The target is a DUF3862 domain-containing protein from Lacticaseibacillus pantheris.

Target sequence: MKTDRKNDITLDAYNKITTSTSYDDVNKQLGEPNSINESVFSGTTTLIAVYMNKDMTQFATITFTNNAVSSKTETNLK

Starting nanobody, numbered sequentially along the chain: EVQLQASGGGLVQAGGSLRLSCAASRSISNIAKDGWYRQAPGKQRELVASILIGNVLLYPDSVKGRFAISRDNAENTVYLQMNSLKPEDTAVYYCNTLLKGGRQFWGQGTQVTVSS

Co-folded model of the target and the binder:
């Protein structure tokens, strides 16, 4: 887990992330994630990325299926 | 009012194990994150383990593979299993629960001392 993200993410930036956006494109918008977990099952790659603000009370979790956003959640973003 | 009670610290030799417990005084709804933090003398408090909503687990590289966080909802208790302990793990350990909306609860610290 990386704890040195340069900028906090906002709810507005989170809301602009759309389904099918690539992992690289999300990271261009939000910066590098604090943590990623990747699994492969039957040729499908699932990557779960966590973007946590510096005080660790505001964060987003974005799931990628085969390099494309398939779901996202946010907690306490402003 | 929710109170968190941390326990399970103690003195252990390097290579040993300890299990910390963080019991809540009642069930808690709308949990966004449970976490364990530690602070050694002269150092800043640091995250040691966290469970995010959706059961996403986070560990810093310094403890990954050695520590495991878990939650028992029936007992309103969060655990930290610490294996392969090193003198560098010596610290006061604190548990924390964050709610949706930003409210937080902190337990009192429990001392973990790892001798060489």
């Amino acid at each position: 887990m990386k704890t040195d993200r340069k900028n906090d993410i906002t709810l507005d930036a989170y809301n602009k992330i759309t389904t099918s956006t690539s992992y690289d494109d999300v990271n261009k918008q939000l910066g590098e994630p604090n943590s990623i977990n990747e699994s492969v099952f039957s040729g499908t790659t699932t990557l779960i990325a966590v973007y946590m603000n510096k005080d660790m009370t505001q964060f987003a979790t974005i799931t990628f299926t085969n390099n494309a956003v398939s779901s996202k959640t946010e907690t306490n973003l402003k | 009012e929710v109170q968190l009670q941390a326990s399970g610290g103690g003195l252990v030799q390097a290579g040993g194990s300890l299990r910390l417990s963080c019991a809540a005084s009642r069930s808690i709804s709308n949990i966004a994150k449970d976490g364990w933090y530690r602070q050694a003398p002269g150092k800043q408090r640091e995250l040691v383990a966290s469970i995010l909503i959706g059961n996403v687990l986070l560990y810093p590289d310094s403890v990954k593979g050695r520590f495991a966080i878990s939650r028992d909802n029936a007992e309103n208790t969060v655990y930290l299993q610490m294996n392969s302990l090193k003198p560098e793990d010596t610290a006061v350990y604190y548990c924390n629960t964050l709610l949706k909306g930003g409210r937080q609860f902190w337990g009192q610290g429990t001392q973990v001392t790892v001798s060489s």

All structures and changes in binding described here were computed, and none was measured.

## Variant 1: Ala32→Phe + Leu52→Val

In the nanobody's CDR1, Ala32 grazed target Phe59 and Thr75, while Leu52 in CDR2 rested on target Val50, Met52 and Phe59. Mutating both was predicted to destabilize the complex severely, and no reliable pose emerged. Phenylalanine may have crowded the interface, or valine may have fallen short of the hydrophobic patch.

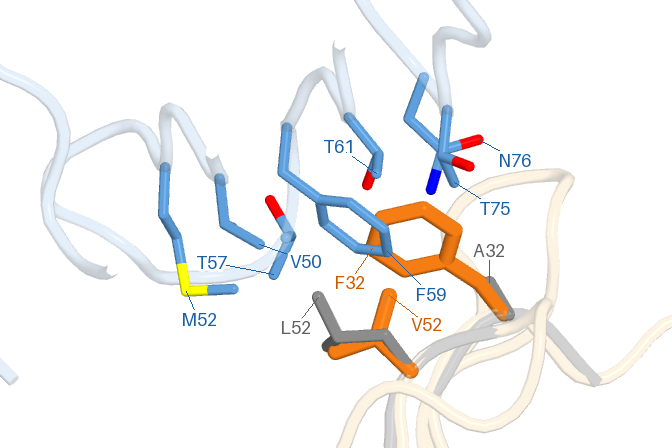
Ala32→Phe + Leu52→Val overlaid on the earlier pose near target Val50, Met52, Phe59 and Thr75, with old side chains gray, new ones orange and target residues blue. In every panel, a dashed line is a polar contact in that particular model; the discussion ignores those that don't recur across predictions.

## Variant 2: Leu52→Phe + Leu98→Tyr

Leu52 covered the target's Val50, Met52 and Phe59, and Leu98 in CDR3 touched target Thr57. With aromatic residues at both positions, predicted affinity rose, making this the best design so far.

Phe52 lay against Val50 and Phe59, and Tyr98 reached Phe59 and Thr75 as well as Thr57. Nanobody Ala32 settled onto target Phe59, Val56 met target Ser35, and the Gly54 backbone hydrogen-bonded to target Asn37. Meanwhile, nanobody Leu58 left Val50, and the backbones of Leu99 and Gly101 lost their bonds to target Asn76. Fuller packing around the target's Phe59 probably outweighed these losses, though neither mutation could be credited alone.

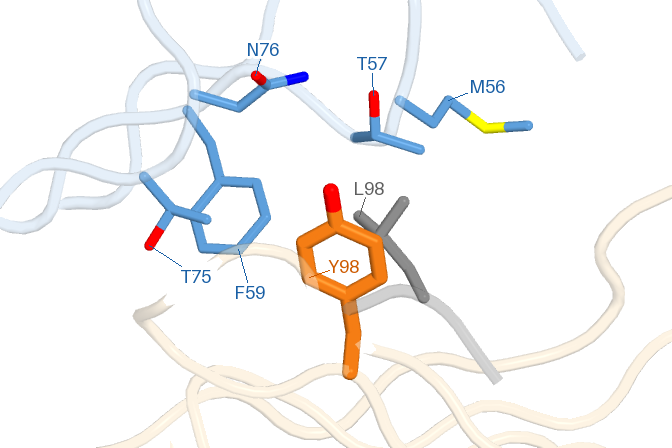
Leu98→Tyr beside target Thr57, Phe59 and Thr75.

## Variant 3: Leu58→Val + Lys100→Val

Leu58 in CDR2 now sat against target Met1, Asn34, Ser35 and Met52, and Lys100 in CDR3 brushed target Thr75. The double mutation was computed to be strongly unfavorable. Val58 only skimmed Asn34 and Ser35, and Val100 made no lasting contact. Nanobody Phe52 picked up target Met52, but that apparently could not offset the shorter reach of the valines.

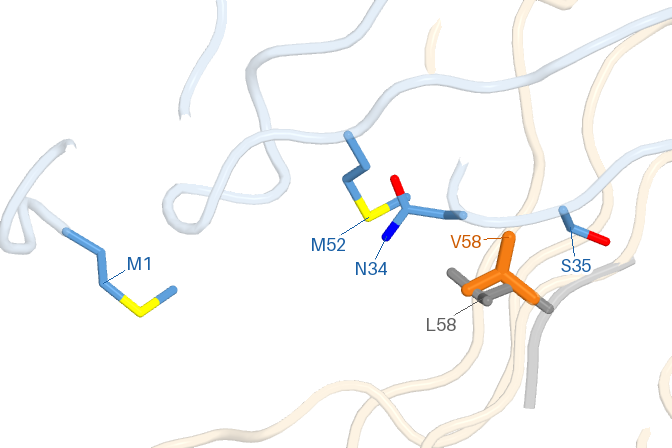
Leu58→Val with target Met1, Asn34, Ser35 and Met52.

## Variant 4: Val56→Ser

Val56 in CDR2 nestled among the target's Ser35, Ile36, Ile48 and Val50. Serine was predicted to diminish binding sharply, leaving no dependable pose. A small polar side chain was probably a poor substitute for valine's methyl groups on this largely hydrophobic surface.

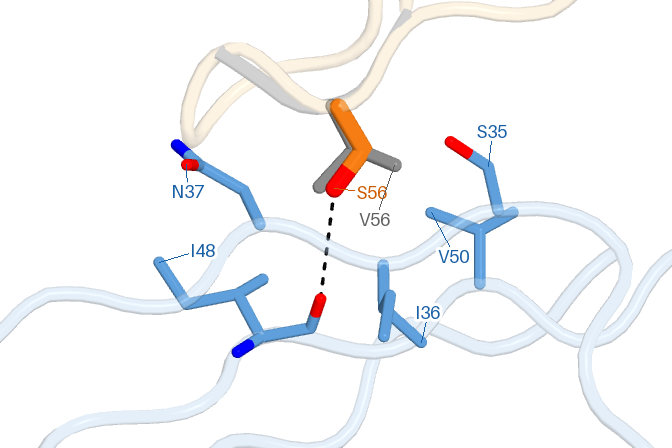
Val56→Ser near target Ser35, Ile36, Ile48 and Val50.

## Variant 5: Ala32→Val + Phe52→Leu

The nanobody's Ala32 and Phe52 both leaned on target Phe59, with Phe52 also covering Val50. Predicted affinity fell steeply, and the nanobody could not be placed with confidence. Leucine had supported a pose in the starting design, which cast suspicion on crowding by Val32, although losing the ring may also have mattered.

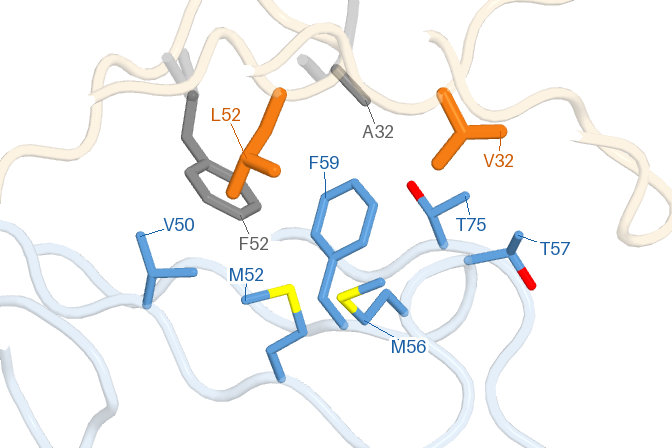
Ala32→Val + Phe52→Leu around target Val50, Met52 and Phe59.

## Variant 6: Ile53→Phe

Ile53 in CDR2 made only glancing contact with target Ile48 and Thr61. Phenylalanine was computed to be highly unfavorable and gave no credible pose. The sparse original contacts did not explain this, but the ring may have lacked room or disturbed the loop.

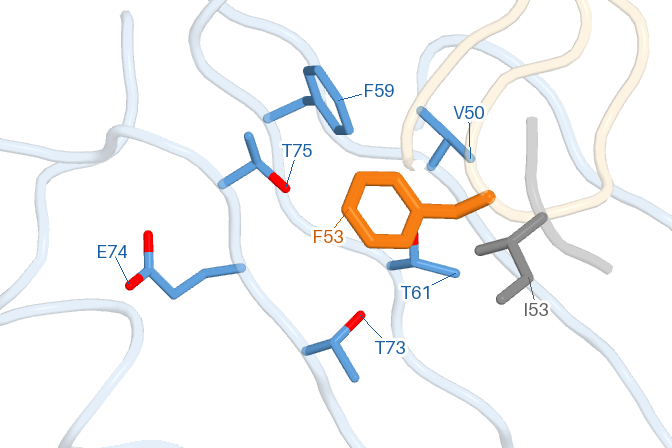
Ile53→Phe overlaid on the earlier pose near target Val50, Phe59 and Thr61.

## Variant 7: Leu58→Trp

The nanobody's Leu58 bridged target Met1, Asn34, Ser35 and Met52. Tryptophan was predicted to destabilize the complex. It kept the last three contacts and traded Met1 for Met56. Nanobody Phe52 gained target Met52, but Tyr98 lost target Phe59, suggesting that the bulky indole shifted the fit at a cost elsewhere.

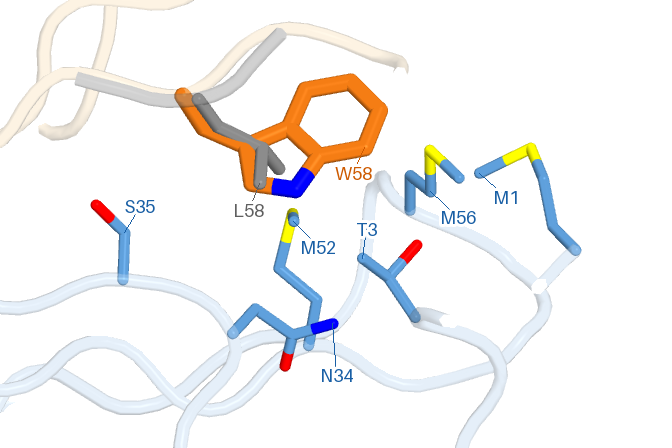
Leu58→Trp among target Met1, Asn34, Ser35, Met52 and Met56.

## Variant 8: Phe52→Ser

The ring of nanobody Phe52 spanned target Val50 and Phe59. With serine, predicted affinity dropped dramatically and no convincing pose remained. This single mutation suggested that the patch needed a substantial nonpolar side chain to cover it.

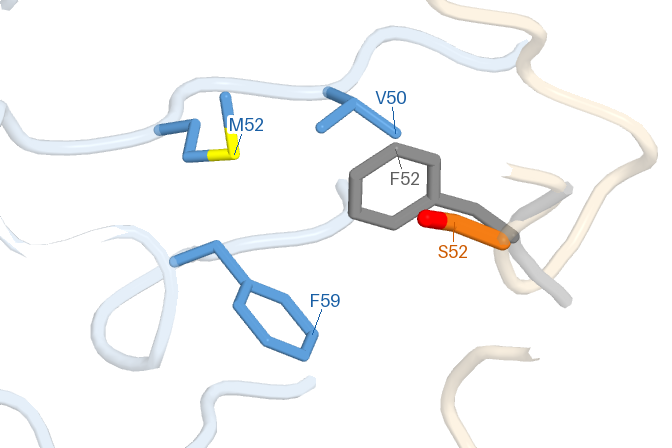
Phe52→Ser overlaid on the earlier pose by target Val50, Met52 and Phe59.

## Variant 9: Val56→Leu

Nanobody Val56 fitted against target Ser35, Ile36, Ile48 and Val50. Leucine was predicted to diminish binding greatly, with no trustworthy pose. Taken with the serine result, this implied that shape mattered along with hydrophobicity: valine is compact and branches next to the backbone, whereas leucine projects farther.

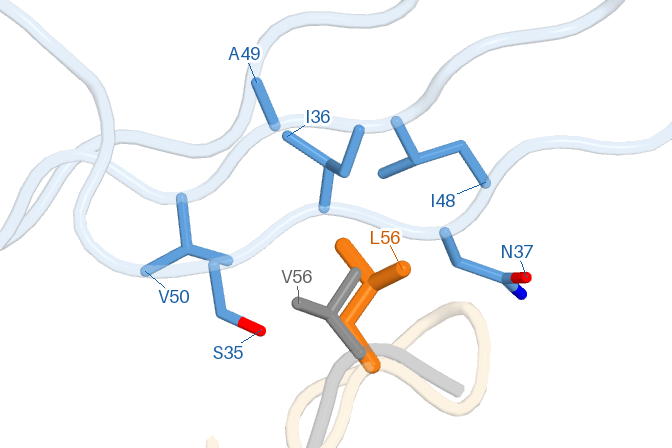
Val56→Leu overlaid on the earlier pose near target Ser35, Ile36, Ile48 and Val50.

## Variant 10: Tyr98→Asp

Tyr98 in CDR3 lay across target Thr57, Phe59 and Thr75. Aspartate left predicted affinity essentially unchanged, so tyrosine was kept. Asp98 touched target Met56, Thr57 and Phe59 only lightly, but hydrogen bonds appeared from nanobody Asp61 to the target's Met1 backbone and from the nanobody's Lys100 backbone to target Thr75. These may have compensated for the lost packing, and the ring appeared dispensable.

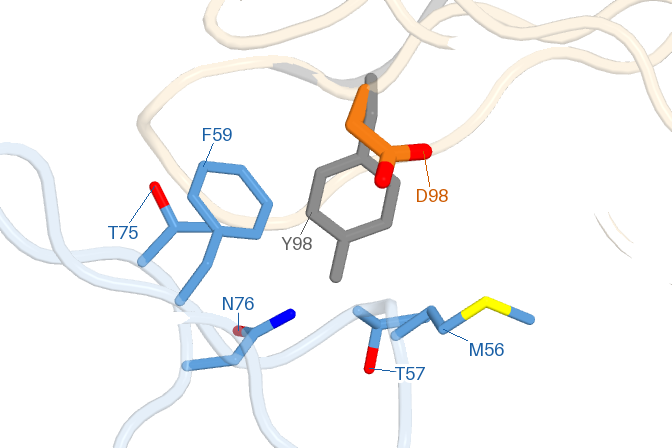
Tyr98→Asp beside target Met56, Thr57, Phe59 and Thr75.

## Variant 11: Leu58→Asn + Tyr59→Arg

Nanobody Leu58 contacted target Met1, Asn34, Ser35 and Met52, while its neighbor Tyr59 just reached Met1. The pair of mutations was computed to be very unfavorable, and the pose became uncertain. Asparagine may have suited the methionines poorly, but arginine's added charge could equally have been responsible.

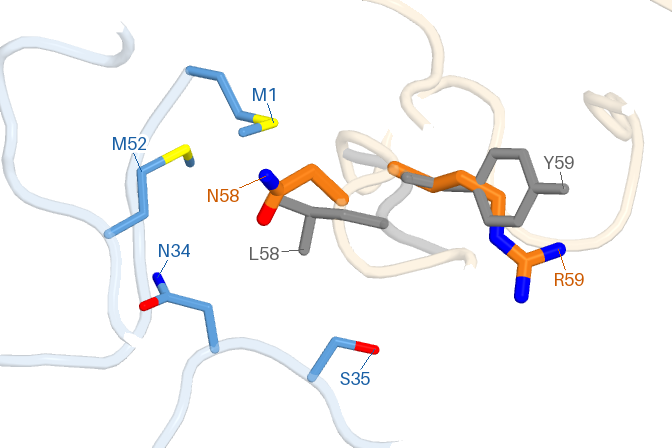
Leu58→Asn + Tyr59→Arg overlaid on the earlier pose near target Met1, Asn34, Ser35 and Met52.

## Variant 12: Gly54→Ala

Gly54 in CDR2 formed a backbone hydrogen bond with target Asn37. Adding a methyl group was predicted to destabilize the complex substantially. Ala54 kept that bond and gained target Ile48, and nanobody Ile53 pressed onto target Thr61, so the contacts did not explain the loss. The loop may have needed a backbone conformation that glycine adopts more easily.

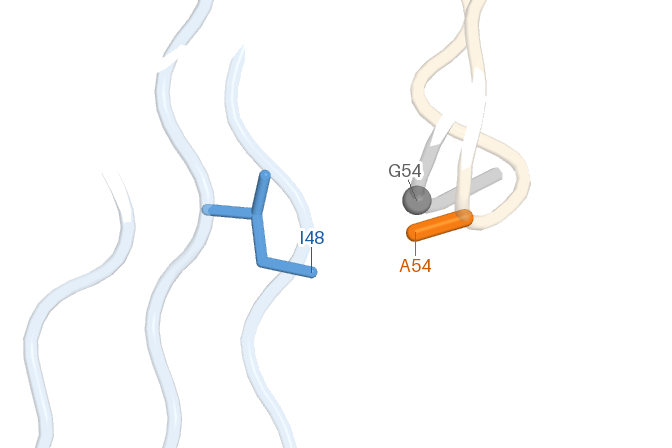
Gly54→Ala next to target Ile48.

## Variant 13: Tyr98→Gln

Nanobody Tyr98 rested on target Thr57, Phe59 and Thr75. Glutamine was predicted to boost binding, and this variant became the best design so far.

Gln98 kept all three contacts and added a hydrogen bond to the Thr57 backbone. The backbones of nanobody Asn55 and Lys100 also bonded to target Asn37 and Thr75, respectively. Glutamine probably worked by combining enough length to pack, which aspartate lacked, with an amide able to donate a hydrogen bond.

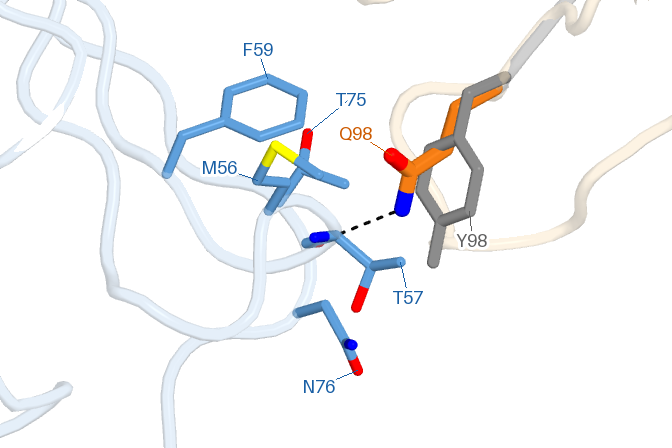
Tyr98→Gln with target Thr57, Phe59 and Thr75.

## Variant 14: Lys33→Gln + Leu58→Ala

In the Gln98 design, Lys33 of CDR1 lay against target Phe59, and Leu58 touched target Thr3, Asn34, Ser35 and Met52. Replacing both caused a large fall in predicted affinity, with no well-defined pose. Each mutation shortened a side chain that had packed on the target, so either could have done the damage.

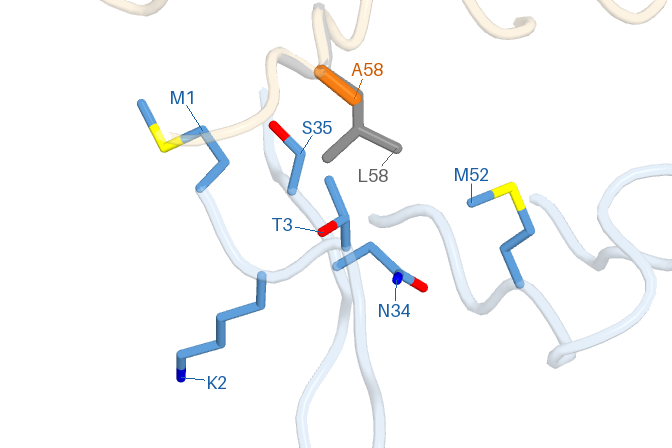
Leu58→Ala overlaid on the earlier pose near target Thr3, Asn34, Ser35 and Met52.

## Variant 15: Tyr59→Arg

Nanobody Tyr59 shared a backbone-to-backbone hydrogen bond with target Met1. Arginine alone was computed to be deeply unfavorable and yielded no reliable pose. Since arginine could in principle make the same bond, the tyrosine ring may have helped position this segment. The mutation might therefore have accounted for variant 11 by itself.

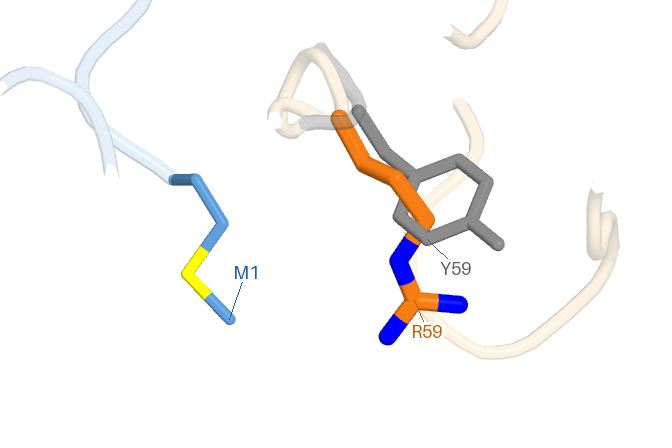
Tyr59→Arg overlaid on the earlier pose beside target Met1.

## Variant 16: Phe52→Thr + Lys100→Thr

Nanobody Phe52 covered target Val50 and Phe59, and the Lys100 backbone bonded to target Thr75. The two threonines were predicted to diminish binding drastically, leaving the pose unresolved. The serine result pointed to the lost ring as the likely cause, although Lys100 was never changed alone.

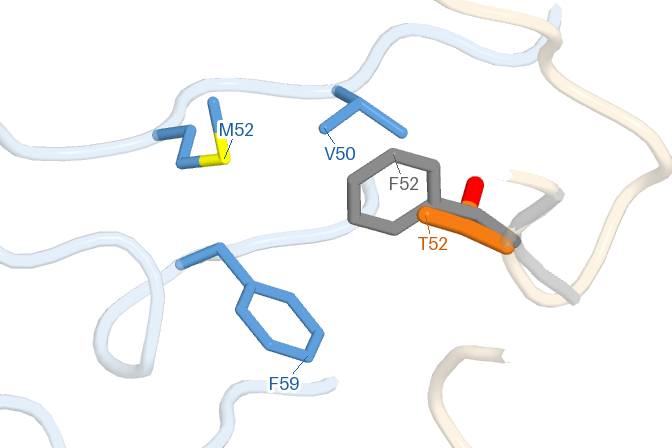
Phe52→Thr overlaid on the earlier pose near target Val50, Met52 and Phe59.

## The resulting design

Variant 13 was the best overall. It differed from the start by Leu52→Phe + Leu98→Gln, and had a confidently modelled interface and much higher predicted affinity.

Final sequence: EVQLQASGGGLVQAGGSLRLSCAASRSISNIAKDGWYRQAPGKQRELVASIFIGNVLLYPDSVKGRFAISRDNAENTVYLQMNSLKPEDTAVYYCNTQLKGGRQFWGQGTQVTVSS

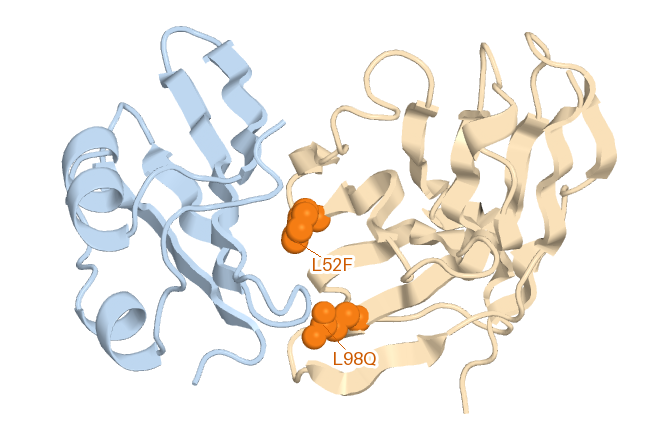
The whole final complex, with the target pale blue, the nanobody pale orange and the mutated side chains as orange spheres.

## What this target wants

The predictions favor a large nonpolar side chain at nanobody position 52, phenylalanine in the best design, over target Val50 and Phe59. Nanobody Ala32, Lys33 and Gln98 complete the packing around Phe59. Position 98 tolerates varied chemistry but does best with glutamine, which both packs and bonds to the target's Thr57 backbone.

The rest of CDR2 appears to need a precise fit: glycine at 54, compact valine at 56 against target Ile48 and Val50, and medium-sized leucine at 58 against target Met52. Backbone hydrogen bonds from nanobody residues 54, 55, 57, 59 and 100 secure target Asn37, Ser35, Met1 and Thr75.

The predictions argue against small polar residues at nanobody positions 52 and 56, extra bulk at 53, 54, 56 and 58, and arginine at 59. Enlarging Ala32 or shrinking Leu58 also looks risky, though those changes were only tried alongside others.